# Nanobody substitutions against an ASCH domain-containing protein

This site on an ASCH domain-containing protein from Bacillota mixes nonpolar side chains with charged groups and exposed loop backbone. A binder has to cover the greasy parts while making up for the water it strips from the polar ones.

Target sequence: MKVLTIKQPWATLIMQGDKRFEFRSWQTKYRGDLLIHAGKGIDKEAMKRLAKYIPKDMPSGKILGKVTLVDCIKCDDDFKGKCLKENKDVYAKSTFIEKFAWQLENAEVFDEPIDAKGKLSLWEYDI

Starting nanobody sequence: QVQLQESGGGLVQAGGSLRLSCAASGYDFSKYKMGWYRQAPGKEREFVAAIEGFGRTTYADSVKGRFTISRDNAKNTVYLQMNSLKPEDTAVYYCAADVILDGVMRRYWGQGTQVTVSS

Predicted starting complex, target first:
Amino acid sequence: MKVLTIKQPWATLIMQGDKRFEFRSWQTKYRGDLLIHAGKGIDKEAMKRLAKYIPKDMPSGKILGKVTLVDCIKCDDDFKGKCLKENKDVYAKSTFIEKFAWQLENAEVFDEPIDAKGKLSLWEYDI
Amino acid sequence: QVQLQESGGGLVQAGGSLRLSCAASGYDFSKYKMGWYRQAPGKEREFVAAIEGFGRTTYADSVKGRFTISRDNAKNTVYLQMNSLKPEDTAVYYCAADVILDGVMRRYWGQGTQVTVSS
């Protein structure tokens, strides 16, 4: 099954449904189930800015669950406006230039998170 | 210990209304998404509604316009207002939360409350 490694707090926000769009400089034709791996990396600016909205103790080095990858959208000014309207706090410092928004839906957290080392880009894990 | 306890289920006639409550304890309630799910006999459990920590709400298509999810962070409680009830809304209703404890995110479920809609 396909896996995407994401820094905290973004992996947690995705699994809670607060972040529907993951931004990458590259796109994929893949659609369907996508495992979300919380990497060991931390976005320190986001942790500080979003502190009142997010838990302090978040998983790292673990596959948290799955989402459905339903689209990859080339970002433009209209799409930036959509994201800020949806959640200005989550998307406040997002860069949209030459980015693709990976649209994620139907987050499902696993009963038991899976310990795994993160890998670059879209990688494979046997579930 | 994370605990979720539903209440407010019962028997109601079609076209009627019910308000479900889910009392939460054992975690920092205001920072987590809360959701309602339902399961009719012989069917898979299905999503009904969710309210995110940032306050955004989402609904299953089958309940849009009839059901309203809300939360009271002071009371650690999430609500489901169900209006214009139909017999197909008959199910056990569960609240759920994805909670992080000791660095581990897990989904927790309540025990469920029965909603029965008679024709």

Every structure and binding effect described here is computed rather than measured. Residues are numbered sequentially along each chain, not by an antibody scheme. Each variant is made from the baseline, the best design so far, and compared with it.

## G103D

Gly103, in the binder's CDR3, makes a backbone hydrogen bond to target Asp57. Per the model, G103D probably lowers affinity sharply, and it is not kept. No reliable bound structure emerges, but repulsion between the new carboxylate and Asp57 is a plausible cause.

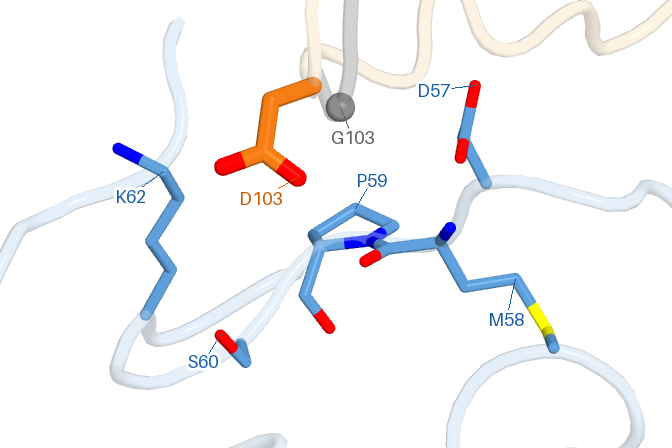
G103D near target Asp57, Met58 and Pro59, with the old residue in gray, the new side chain in orange and target residues in blue. Only one of the repeated predictions is pictured each time, with dashes for its possible hydrogen bonds; only those that persist from model to model count as bonds in the text.

## F54V

Phe54 in CDR2 nestles among target Leu13, Asp18, Leu50, Tyr53, Asn87, Asp89 and Val90. In the modelled complex, F54V is a strongly affinity-reducing change, so Phe54 stays. The variant's placement is uncertain; valine is probably too short to fill the space the ring occupies.

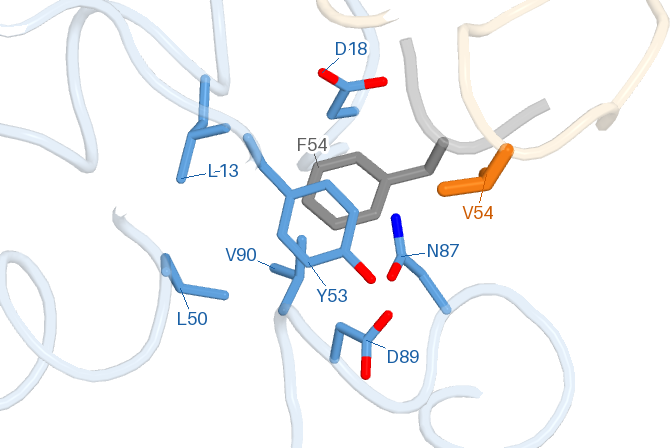
F54V among target Leu13, Leu50, Tyr53 and Val90.

## F54Y

F54Y adds a hydroxyl to the same ring, whose neighbours include target Leu13, Tyr53 and Val90. Predicted binding is far weaker than that of the baseline, which stands. There is no dependable complex to inspect, but the hydroxyl may lack room or a hydrogen-bond partner in this pocket.

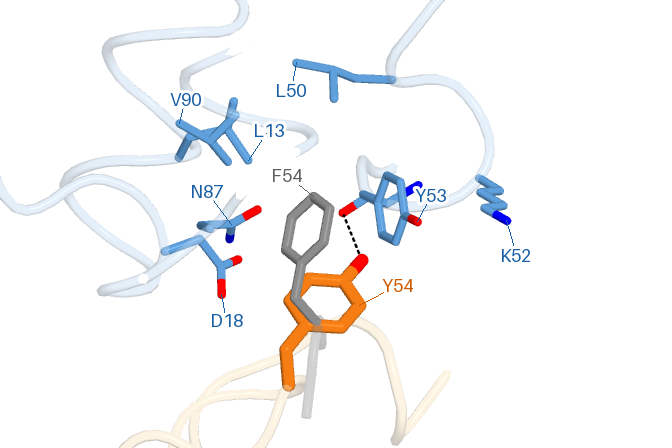
F54Y among target Leu13, Asp18, Tyr53 and Asn87.

## K33P

Lys33 in CDR1 rests against target Gln16. For K33P, computed affinity falls steeply, and the substitution is dropped. The binding mode is unresolved. Proline removes the backbone NH and restricts the chain, which could distort this end of the loop.

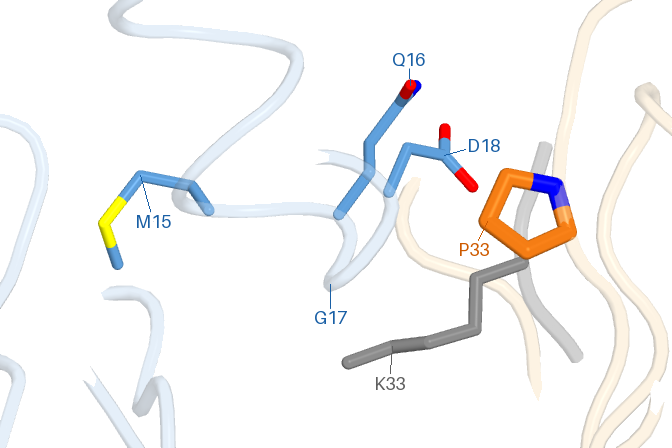
K33P beside target Met15, Gln16 and Gly17.

## K31I, Y32F and I100T

In CDR1, Lys31 touches target Tyr53 and Ile54 and hydrogen-bonds to the latter's backbone, while Tyr32 lies against target Pro55. Ile100 in CDR3 meets target Pro55, Met58 and Pro59. The model suggests that K31I, Y32F and I100T together greatly lower affinity, and the set is discarded.

No trustworthy arrangement results. Threonine may be too polar for the proline-rich patch, but the three effects cannot be separated.

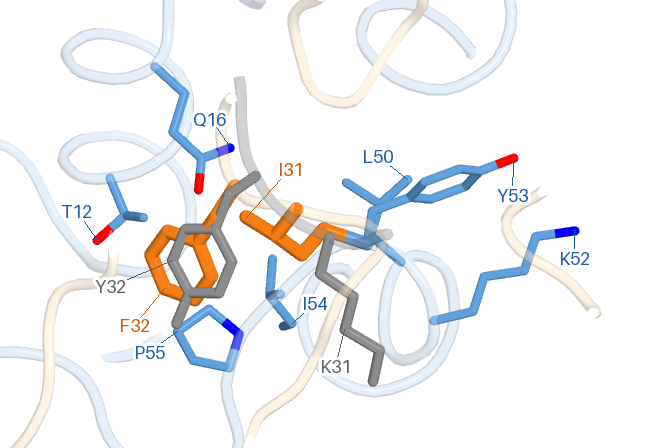
K31I and Y32F near target Tyr53, Ile54 and Pro55.

## M105L

Met105 in CDR3 sits against target Thr12, Met15 and Val109. In the predicted complex, M105L is roughly affinity-neutral, so methionine remains. Leucine touches target Met15, Leu64 and Val109, and binder Arg106 gains a hydrogen bond to the backbone of target Asp111. This patch appears to accept either hydrophobic side chain.

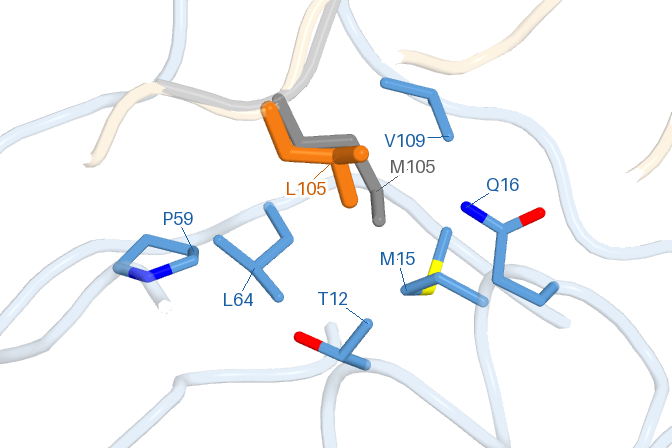
M105L among target Thr12, Met15, Leu64 and Val109.

## G103Y

G103Y puts an aromatic ring on the CDR3 glycine whose backbone bonds to target Asp57. Expected binding is about on par with the baseline, and Gly103 is retained. Tyrosine keeps a backbone bond, adds another hydrogen bond and leans on Asp57, without evident gain. Since a large residue fits, the aspartate result more likely reflects charge than bulk.

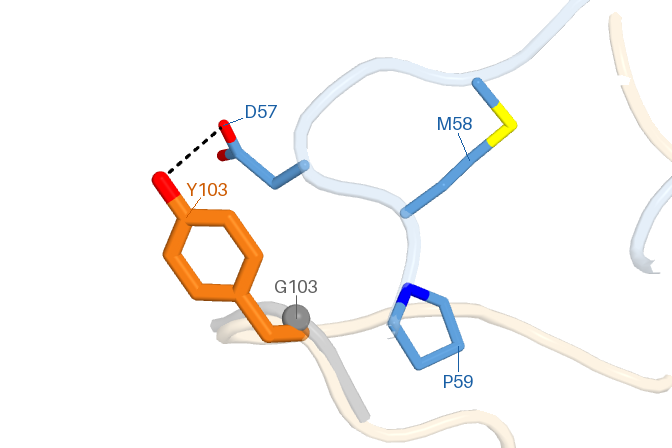
G103Y beside target Asp57, Met58 and Pro59.

## I100W

I100W enlarges the CDR3 residue that covers target Pro55, Met58 and Pro59. Predicted affinity falls far below the baseline, leaving Ile100 in place. The model cannot settle on a bound position, and the indole may simply be too large for this surface.

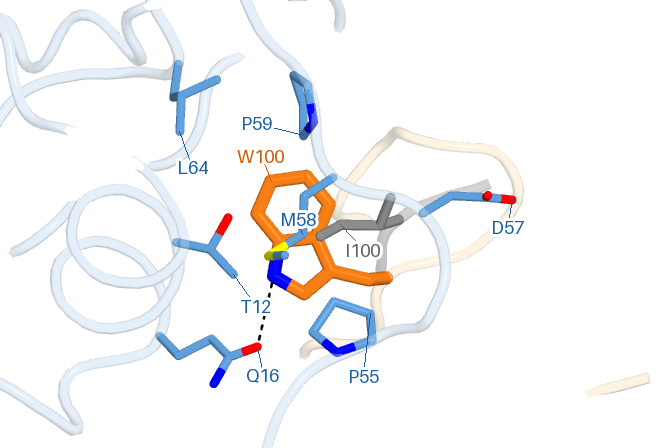
I100W near target Pro55, Met58 and Pro59.

## T58R

Binder Thr58 in CDR2 has no lasting contact with the target. Per the model, T58R probably boosts affinity substantially, and this variant becomes the baseline.

Arginine lies against target Asn106 and hydrogen-bonds to it. Binder Lys33 also gains hydrogen bonds to target Gln16 and the backbones of Met15 and Ala107, while binder Glu52 and Ile100 lose their packing against target Asp18 and Met58, respectively. The longer side chain likely spans a gap that threonine cannot, and may help seat CDR1.

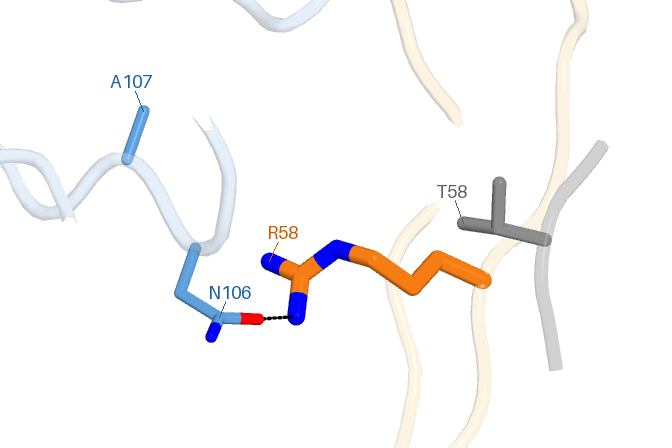
T58R beside target Asn106 and Ala107.

## D98Y

Asp98 in CDR3 touches target Val109. D98Y is a strongly affinity-reducing change in the computed complex and is not carried forward. Tyrosine still meets Val109 and makes a backbone hydrogen bond to target Gln16, and binder Ile100 regains target Met58. Binder Arg107, however, trades its backbone pairing with target Phe110 for a salt bridge to Asp111. The ring may displace CDR3 at a cost the new contacts do not repay.

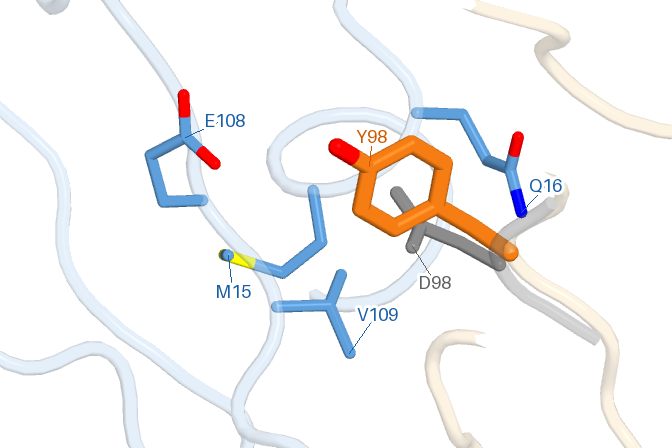
D98Y near target Gln16, Glu108 and Val109.

## R56W, R58S and R107M

This variant replaces three binder arginines. Arg56 in CDR2 forms a salt bridge with target Glu86, close to target Arg20, and Arg58 bonds to target Asn106. Arg107 in CDR3 has a salt bridge to target Glu108 and backbone pairing with Phe110. Modelled binding is far weaker than the baseline's, so all three arginines stay.

The complex is poorly defined. Losing positive charge beside acidic target residues is a likely factor, though no single substitution can be blamed.

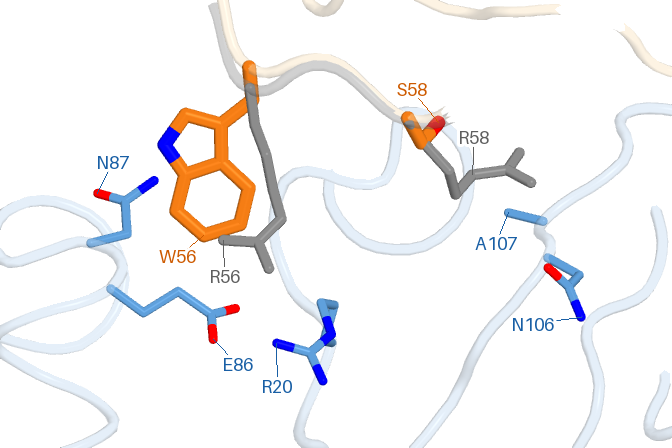
R56W and R58S, laid onto the earlier design's pose, near target Arg20, Glu86 and Asn106.

## R58N

R58N puts a shorter, neutral side chain where arginine bonds to target Asn106. Predicted affinity drops heavily, and Arg58 is kept. Like threonine, asparagine makes no steady contact. Binder Lys33 loses its bonds to target Gln16 and Ala107, and framework Tyr37 its bond to target Glu108, despite some added CDR3 packing. Polarity alone seems insufficient without arginine's reach or charge.

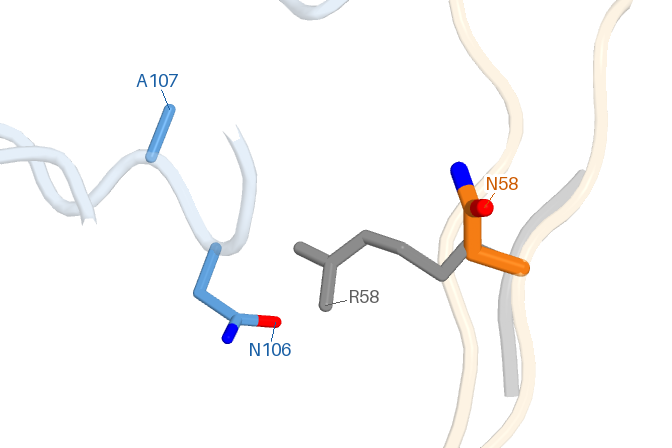
R58N beside target Asn106 and Ala107.

## K31I, K33T and E52T

In the baseline, binder Lys31 only grazes the target around Tyr53. Lys33 bonds to target Gln16 and the backbones of Met15 and Ala107, and Glu52 in CDR2 touches target Gly17, near the like-charged Asp18. According to the model, K31I, K33T and E52T together probably raise affinity, and all three enter the baseline.

Ile31 lies across target Tyr53, Ile54 and Pro55, Thr33 hydrogen-bonds with Gln16, and Thr52 with Asp18. Binder Tyr37 loses target Glu108, and binder Gly53 its bond to Asp18. Relief of charge repulsion and better nonpolar packing could both contribute, but neither is isolated.

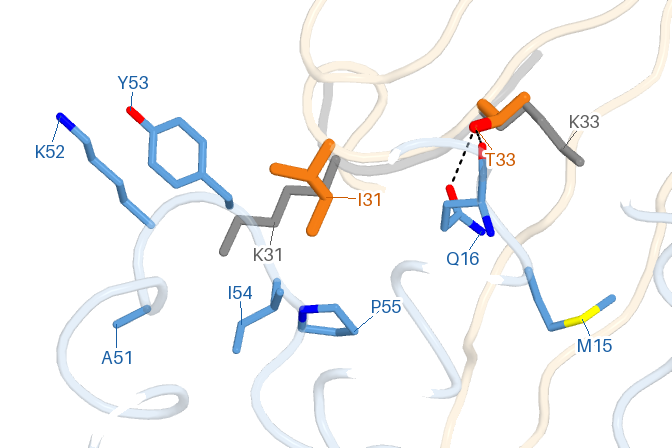
K31I and K33T near target Gln16, Tyr53, Ile54 and Pro55.

## T52R

Binder Thr52 rests on target Gly17 and Asp18 and hydrogen-bonds to the latter. T52R is predicted to be a strongly affinity-reducing change, so threonine stays.

Arginine bonds to the Gly17 backbone and forms a salt bridge with target Glu86, but gives up the Asp18 bond and approaches target Arg20. Binder Thr33 also loses a bond to Gln16, and binder Asp102 comes near target Asp57. As with glutamate, a long charged side chain here seems to run into a like charge.

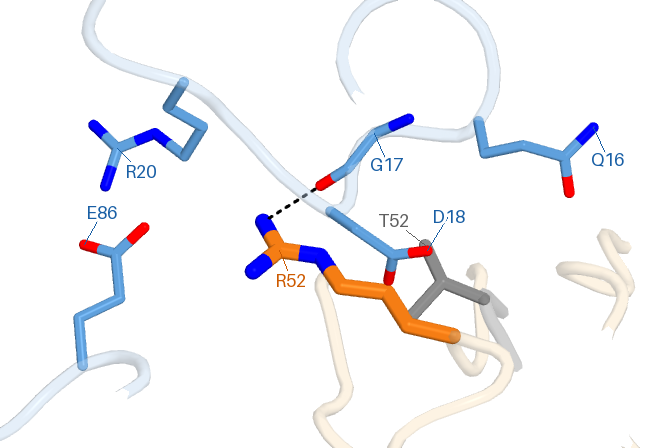
T52R among target Gly17, Asp18, Arg20 and Glu86.

## R107M

In this baseline, binder Arg107 only brushes the target stretch from Ala107 to Asp111. With R107M, computed binding is far weaker, and the baseline is unchanged. Methionine makes similarly faint contact, and binder Met105 loses target Leu64. These contacts do not explain so large an effect; lost attraction to the acidic loop is one possibility.

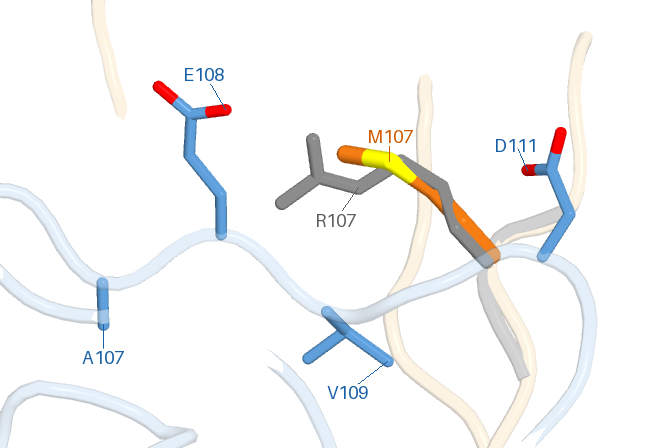
R107M near target Glu108, Val109 and Asp111.

## T33R

Thr33 in CDR1 hydrogen-bonds to both the backbone and side chain of target Gln16. For T33R, predicted affinity rises, and the substitution is kept.

Arg33 retains a backbone bond to Gln16 and reaches the backbone of target Ala107, as lysine can. Target Glu108 regains its bond to binder Tyr37 and forms a salt bridge with binder Arg58. This network plausibly outweighs the contacts lost in CDR3, which include the bond from Gly103 to target Asp57.

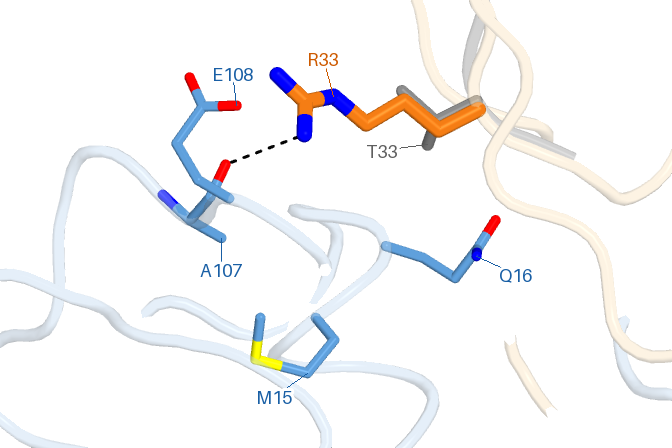
T33R near target Gln16, Ala107 and Glu108.

## The design with K31I, K33R, E52T and T58R

The best design overall carries these four substitutions and is predicted to bind far more strongly than the start, with a well-defined modelled interface.

Final sequence: QVQLQESGGGLVQAGGSLRLSCAASGYDFSIYRMGWYRQAPGKEREFVAAITGFGRTRYADSVKGRFTISRDNAKNTVYLQMNSLKPEDTAVYYCAADVILDGVMRRYWGQGTQVTVSS

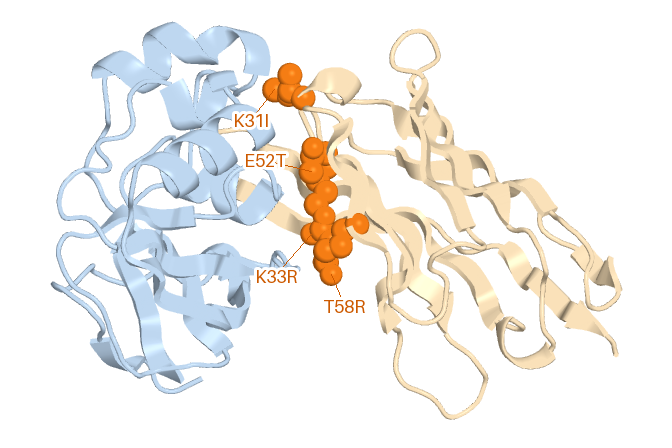
The whole final complex, with the target in pale blue, the binder in pale orange and side chains that differ from the start as orange spheres.

## What this target wants from a binder

On the nonpolar surfaces, the predictions favor closely sized hydrophobic residues: phenylalanine at binder position 54, isoleucine at 100, and methionine or leucine at 105. Isoleucine at 31 and a small hydrogen-bonding threonine at 52 also appear to suit the site, although their gain is seen only as part of a set.

Along the target loop from Asn106 to Glu112, the predictions favor long, positive side chains. Arginines at binder positions 33, 58 and 107 each have support from a single substitution. Binder Arg56 and Arg106 add salt bridges to target Glu86 and Glu112, but neither is tested alone.

The predictions disfavor valine or tyrosine at 54, proline at 33, aspartate at 103, short polar residues at 58, and bulky aromatics at 98 or 100. Positive charge also needs the right surroundings: at 52, near target Arg20, arginine is expected to weaken binding despite forming a salt bridge.